Engineer: The target is a BadM/Rrf2 family transcriptional regulator from Bacillales.

Target sequence: MNNSLSIEYALHSVVNLALFPPELPVTVRQLAGFMGLAPSYLSKVFNQLAKAGIVKTSVGSKGGIRLLKSPDEISFYDIFIALNGRSHMFQCSNIRAFAMGYEPAPGMCEVHQAMWEAEEQMFESMKRTKISTITKSVYDKLQPGELEERTAKLRQFMAGV

Starting minibinder: NNYSKEELKEIADEVYDVIETVDLTKAPDELSDELWDVAEDVEENGEFDREAFDSIKERLAAL

The two are predicted to dock like this:
């Protein structure tokens, strides 16, 4: 499954927020403009993140997005659940019992168990990967002054929106 | 039906003023989705239904 528009954009957006000064009052529309994304789509994403307690969007003259948790405390799994909920990605209708002539039984068939085990491994990996994992990697690759340049570009978008 | 580039910008600013000032986390999902659909239509298709937008605003105000 590849739902690159929902999880990928959310992850990139939160990483960008974590890289900028926390006092910078960036709106969702300004962030979308900076990233070249559709503002309506990003607004939907941030509404889900706000419902999950990951961000807060303030209204009024000092409006903007704020992270409500440290980048060390926000996992890829937290963002995945905020967008998709806790339902399993893989579901089974017990087709094995029908196809092989067995009586339907409570619980899971072997294919279903294997799929849920793969899902669990993916979720455990996502739980280990924090937003700070990514920001540290970005910091390690930046040239001197490069973060300041990116912040200046964001300030320019904020002034033009 | 046919909006100039400047008119579309003014319409988008009006729609996003609502999106950014209303706490949509407290709105029914169906209503907030209608509002984001209005924004998407302006952005992608250059289309805007003022009656639909005004209805959405009234329903948001009634929460």
């Amino acid at each position: 499954m590849n739902n690159s528009l929902s999880i990928e954009y959310a992850l990139h957006s939160v990483v960008n927020l974590a890289l900028f000064p926390p006092e910078l009052p960036v709106t969702v529309r300004q962030l979308a403009g900076f990233m070249g994304l559709a503002p309506s789509y990003l607004s939907k994403v941030f509404n889900q993140l706000a419902k999950a307690g990951i961000v807060k969007t303030s209204v009024g003259s000092k409006g903007g997005i704020r992270l409500l948790k440290s980048p060390d405390e926000i996992s890829f799994y937290d963002i995945f659940i905020a967008l998709n909920g806790r339902s399993h990605m893989f579901q089974c209708s017990n087709i094995r019992a029908f196809a092989m002539g067995y009586e339907p039984a409570p619980g899971m068939c072997e294919v279903h168990q294997a799929m849920w085990e793969a899902e669990e491994q993916m979720f455990e990996s996502m739980k280990r990967t924090k937003i700070s994992t990514i920001t540290k990697s970005v910091y390690d690759k930046l040239q001197p002054g490069e973060l300041e340049e990116r912040t200046a570009k964001l300030r320019q978008f904020m002034a033009g929106v | 039906n046919n909006y100039s580039k400047e008119e579309l910008k003014e319409i988008a600013d009006e729609v996003y003023d609502v999106i950014e000032t209303v706490d949509l986390t407290k709105a029914p999902d169906e209503l907030s989705d209608e509002l984001w659909d209005v924004a998407e239509d302006v952005e992608e298709n250059g289309e805007f239904d003022r009656e639909a937008f005004d209805s959405i605003k009234e329903r948001l105000a009634a929460l």

Analyst: Every structure and binding outcome here comes from computer prediction, with nothing measured in an assay.

Engineer: Would you keep E40Y, in the binder's second helix, or drop it?

Analyst: Drop it; predicted binding suffers. E40 only grazes the target's S40 and K44, and with tyrosine the binder can't be placed reliably. The bulky ring may not fit there.

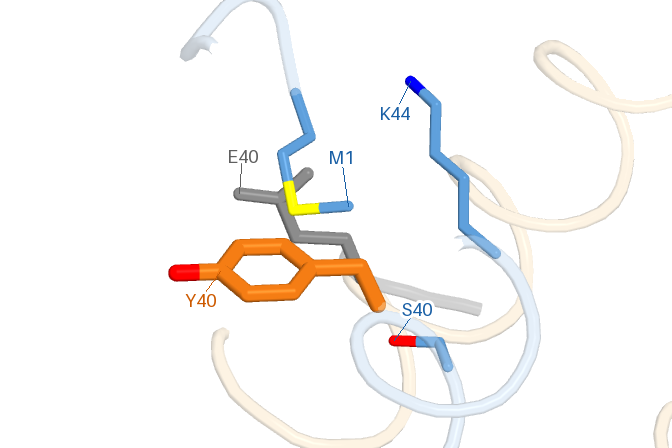
E40Y near target M1, S40 and K44, with the old side chain gray, the new one orange and target residues blue. The close-ups each come from a single predicted structure, whose polar contacts are dashed; a bond that most other predictions lack is treated as absent in the text.

Engineer: Does a mutant with D41A in helix 2 and E51A in helix 3 retain less affinity than the starting design?

Analyst: No, it's predicted to hold more, and becomes our reference. Neither position steadily touches the target before or after, so contacts don't explain it. Alanine may stabilize the helices.

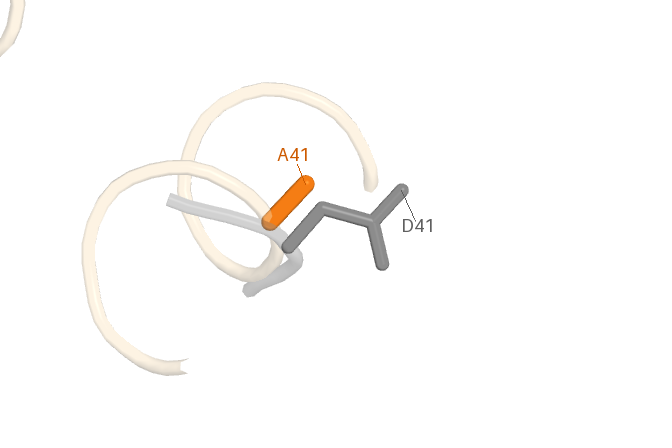
D41A, with no target residue close enough to draw.

Engineer: Does D13E, in helix 1, improve binding, or is it a liability?

Analyst: Neither; it's predicted to be neutral, so D13 stays. The longer acid preserves the salt bridge to target R29, and the binder's E20 gains one with that arginine too, without evident benefit.

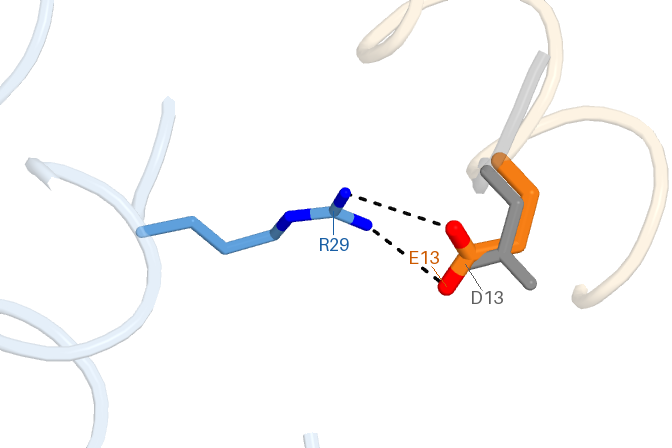
D13E beside target R29.

Engineer: Would you keep I19V in helix 1 together with E40L?

Analyst: Either way; modelled binding hardly shifts, so the reference stands. In the reference, E40 forms a salt bridge with target K44, which leucine trades for contact with target S40 and Y41. Position 19 stays peripheral. The binder's Y16 now leans on target S40 instead of hydrogen bonding to it, while its E20 bonds to target R29 and the G60 backbone. Gains and losses may cancel.

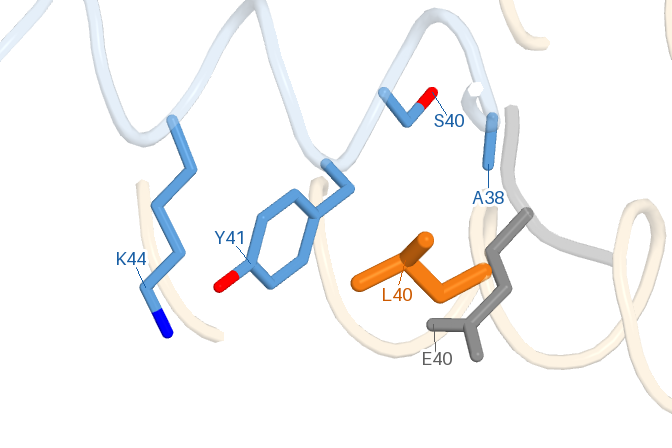
E40L among target A38, S40, Y41 and K44.

Engineer: Does Y16F, in helix 1, cost affinity?

Analyst: No, predicted affinity rises, making this the reference. Tyrosine lies against target R29 and P39 and hydrogen bonds to the S40 backbone. Phenylalanine loses that bond but rests against all three, and the binder's W36 gains a hydrogen bond to target S43. The ring seems to matter more than its hydroxyl.

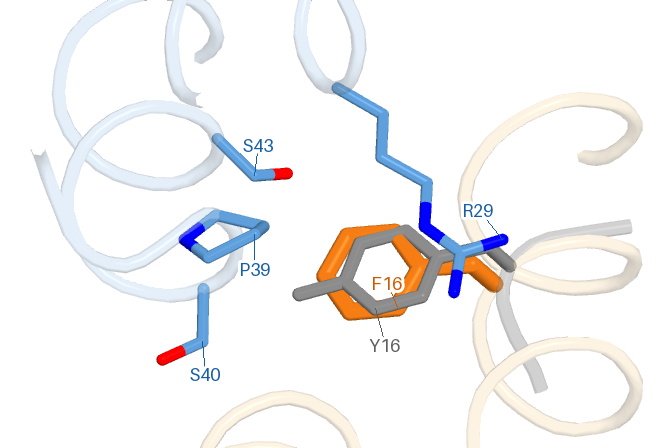
Y16F with target R29, P39, S40 and S43.

Engineer: Is I19V with the loop swap T25V an improvement or a liability?

Analyst: A predicted liability, so we leave it. Position 19 still just brushes target S43. Threonine 25 contacts target A50 and K51 and has a backbone hydrogen bond to N47; valine keeps only K51. The binder's W36 also loses its bond to target S43. I suspect the loop prefers a hydroxyl, though T25V isn't isolated.

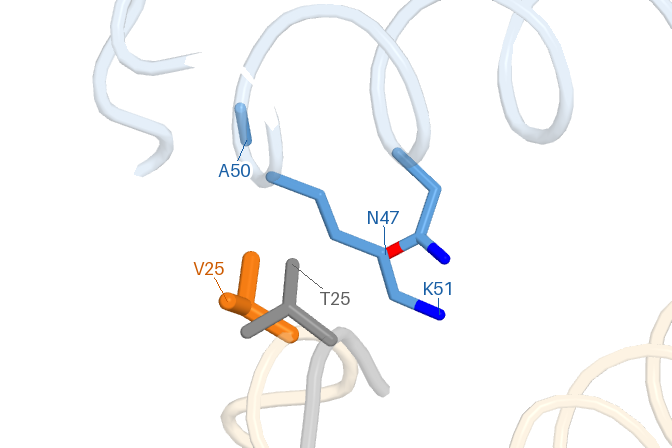
T25V near target N47, A50 and K51.

Engineer: Keep or drop E40N with E43Y, both in helix 2?

Analyst: Drop them; predicted binding suffers badly, and no dependable pose emerges. In the reference, E40 pairs with target K44, while E43 sits against target P39 and S40, hydrogen bonding to the serine's backbone and side chain. Losing both acids may unseat this helix, but I can't divide the blame.

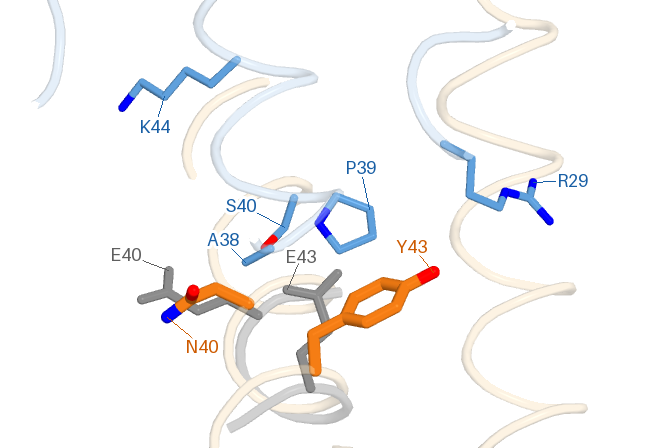
E43Y and E40N near target R29, A38, P39, S40 and K44.

Engineer: Does W36F, also in helix 2, retain less affinity than the reference?

Analyst: No, it's expected to hold more, and takes over as reference. Phenylalanine covers the same target residues, S43, K44 and N47, despite losing tryptophan's hydrogen bond to S43. The smaller ring probably fits this helical surface more easily.

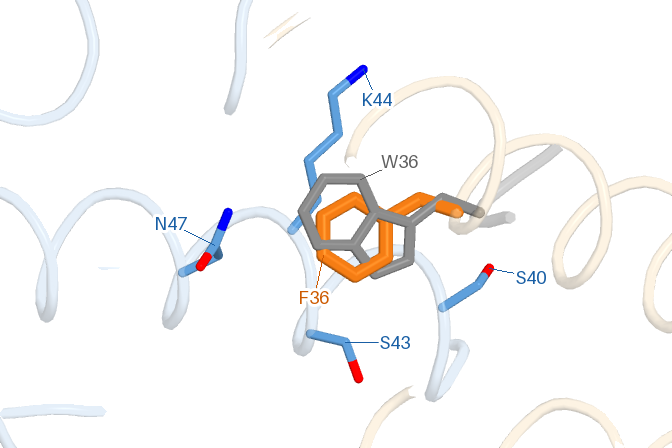
W36F facing target S40, S43, K44 and N47.

Engineer: Does F36W combined with E43K help or hurt?

Analyst: It hurts severely in the prediction, so we discard it. The binder has no trustworthy placement, against a reference where F36 and E43 both engage the target. Earlier references accommodate tryptophan, which points to E43K. Lysine can't accept hydrogen bonds from target S40 as glutamate does, and it brings positive charge toward an already basic surface.

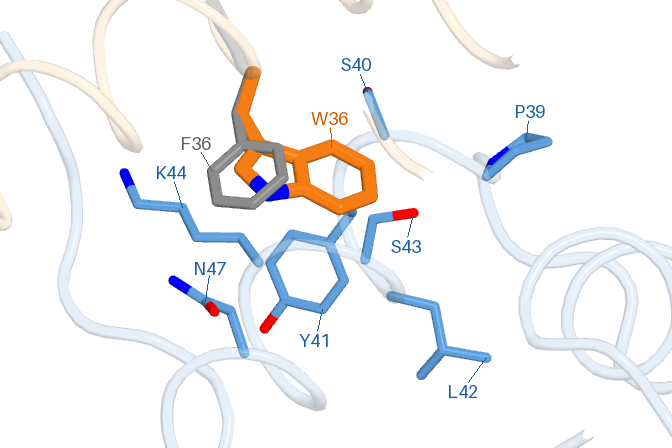
F36W, with the mutant laid onto the earlier design's pose, beside target P39, S40, Y41, L42, S43, K44 and N47.

Engineer: Would you keep D13Q?

Analyst: No; computed binding weakens. The salt bridge to target R29 becomes an ordinary hydrogen bond. Since the similarly sized glutamate is tolerated, the missing charge is the likely cause.

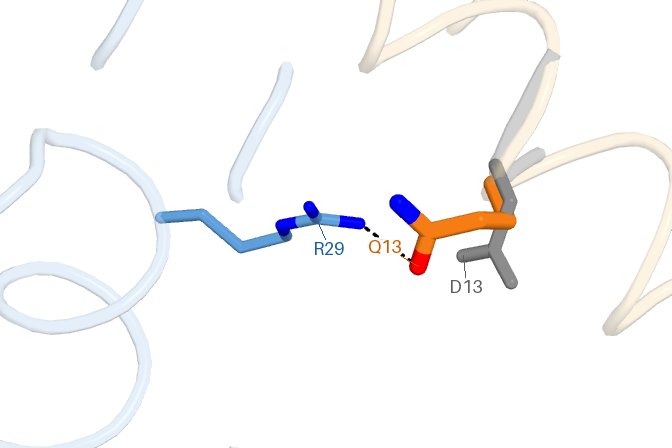
D13Q beside target R29.

Engineer: Does L24I, in the loop, give up any affinity?

Analyst: Yes, it's predicted to retain less, so L24 stays. Leucine skims target N47 and K51, whereas isoleucine sits more firmly against N47 alone. That doesn't clearly explain the loss; branching next to the backbone may strain the loop.

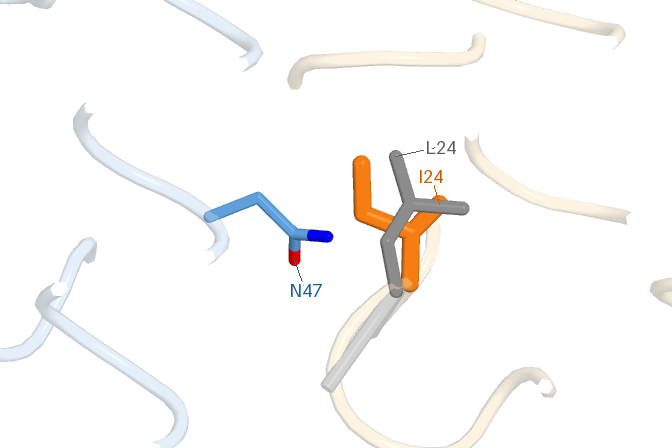
L24I beside target N47.

Engineer: Are E43Q and E44D together, in helix 2, an asset or a liability?

Analyst: A serious liability by prediction, so neither stays. Glutamine preserves the hydrogen bonds to target S40 and the contact with P39, though it lies less closely against the serine. D44 loses a faint touch on target A38. These changes seem too small for the outcome. The charge at binder position 43 may matter, but the swaps aren't separated.

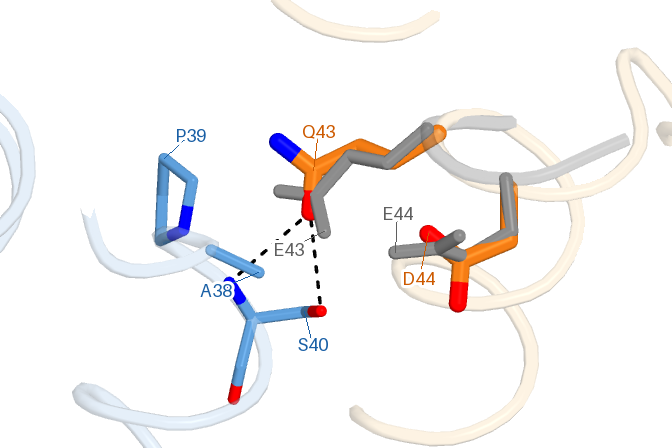
E43Q and E44D near target A38, P39 and S40.

Engineer: Keep or drop T21N, in helix 1, with T25S?

Analyst: Either way; predicted binding is about level, and the reference is unchanged. N21 replaces a glancing contact with target V59 by a hydrogen bond to the G60 backbone. S25 stays against target A50 and K51 and makes the backbone bond to N47, which T25 lacks in this reference. Extra hydrogen bonds don't guarantee a gain.

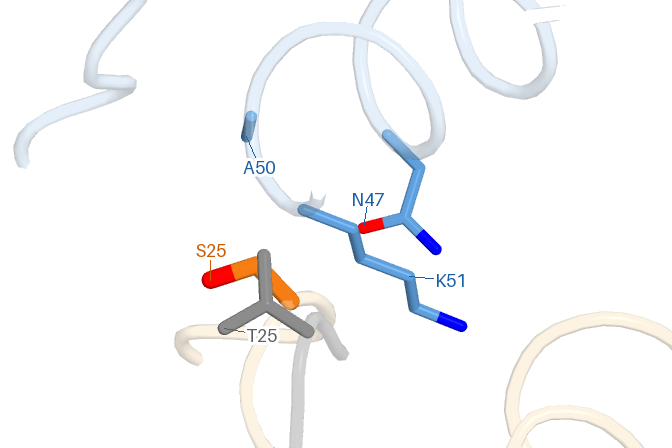
T25S with target N47, A50 and K51.

Engineer: Does E20D in helix 1, paired with T25S, retain less affinity?

Analyst: No, it holds more in the model, and both swaps enter the reference. E20 only skirts target R29 and V59, while the shorter aspartate settles against target T27. S25 again bonds to target N47 through its backbone, and the binder's T21 now meets target K62. The contrast with the previous mutant hints at E20D, but the swaps could work together.

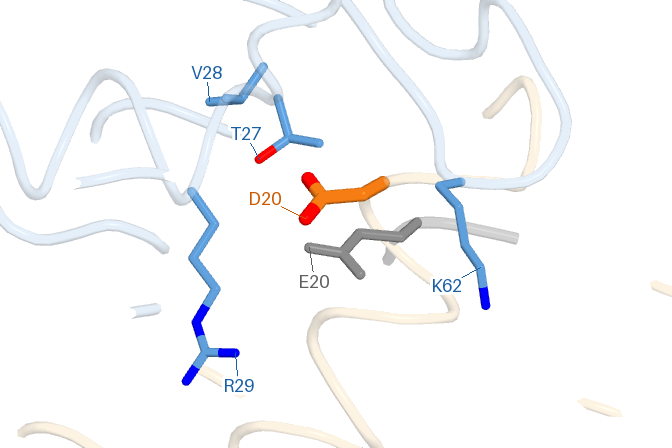
E20D among target T27, V28, R29 and K62.

Engineer: Does I19L improve binding or harm it?

Analyst: Neither; it's neutral in the prediction, and I19 stays. Both side chains hardly reach target S43, so reshaping this one probably changes little at the interface.

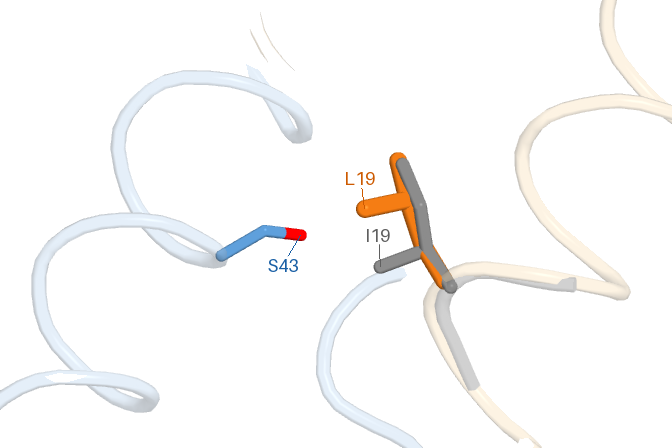
I19L near target S43.

Engineer: Would you keep the loop swap D23P?

Analyst: I'd drop it; predicted binding falls sharply. Aspartate forms a salt bridge with target K56, while proline manages only a light touch on target S58. Proline also restricts the backbone, so lost charge and altered loop shape could both contribute.

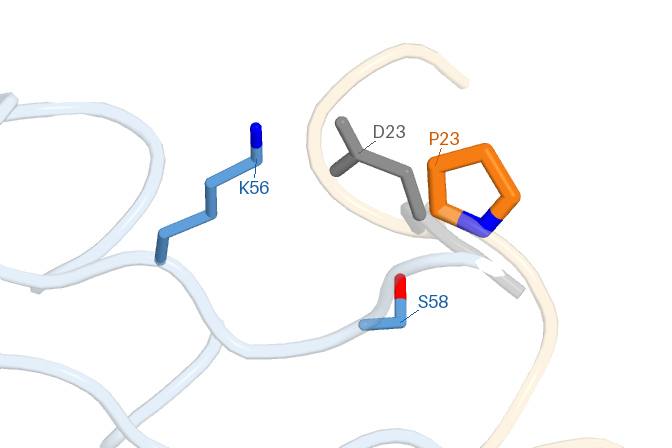
D23P near target K56 and S58.

Engineer: Does S32H, in helix 2, retain less affinity than the reference?

Analyst: Yes, far less is predicted, so S32 stays. Serine lies just within reach of target N47 and K51, and with histidine the model finds no convincing complex. A residue making little contact may still occupy a gap too tight for a ring.

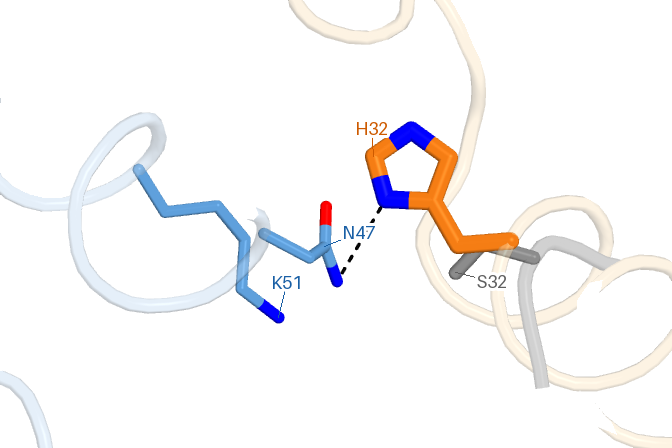
S32H near target N47 and K51.

Engineer: Is D13Y with E43A an improvement or a liability?

Analyst: A large predicted liability, and we reject it. Tyrosine lies against target R29 without the salt bridge, and alanine loses the hydrogen bonds and contact with target S40. Both losses plausibly contribute.

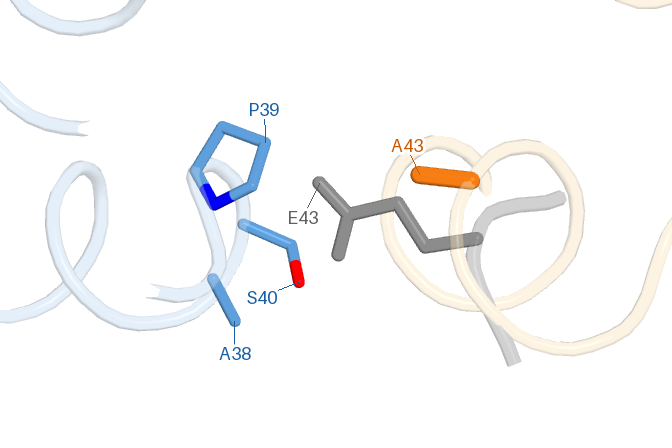
E43A near target A38, P39 and S40.

Engineer: Which design comes out best overall?

Analyst: The one carrying Y16F, E20D, T25S, W36F, D41A and E51A. It's predicted to bind far better than the start, with a confidently modelled interface.

Final sequence: NNYSKEELKEIADEVFDVIDTVDLSKAPDELSDELFDVAEAVEENGEFDRAAFDSIKERLAAL

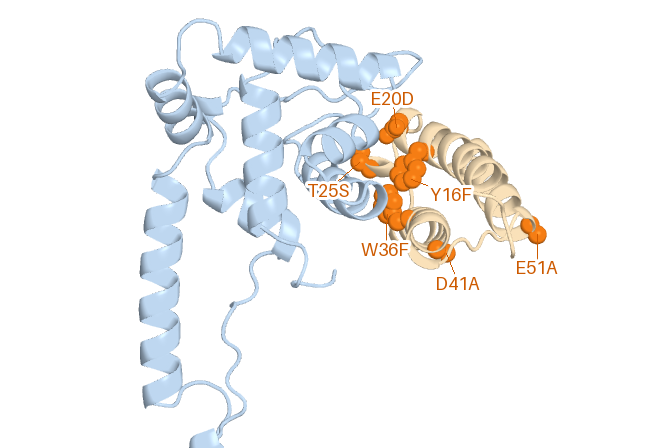
The final complex, with the target pale blue, the binder pale orange and side chains that differ from the start as orange spheres.

Engineer: So what does this target want from a binder?

Analyst: The predictions favor acids facing its basic residues. Binder D13, D23, D29 and E40 pair with target R29, K56, K51 and K44, respectively. Position 13 accepts either acid, D29 goes untested, and E40 can give way to leucine, at least alongside I19V. They also favor glutamate at binder position 43, hydrogen bonding to target S40. Every mutant replacing it fares far worse, though each carries another swap.

For packing, they favor phenylalanine over larger aromatics at binder position 16, against target R29, P39 and S40, and at 36, against target S43, K44 and N47. Aspartate at 20 and serine at 25 are favored as a pair, meeting target T27 and the patch of N47, A50 and K51. So are the alanines at 41 and 51, which make no steady contact.

On the binder, they argue against removing the charge at 13 or 43, rings at 32 or 40, proline at 23, isoleucine at 24 and probably valine at 25.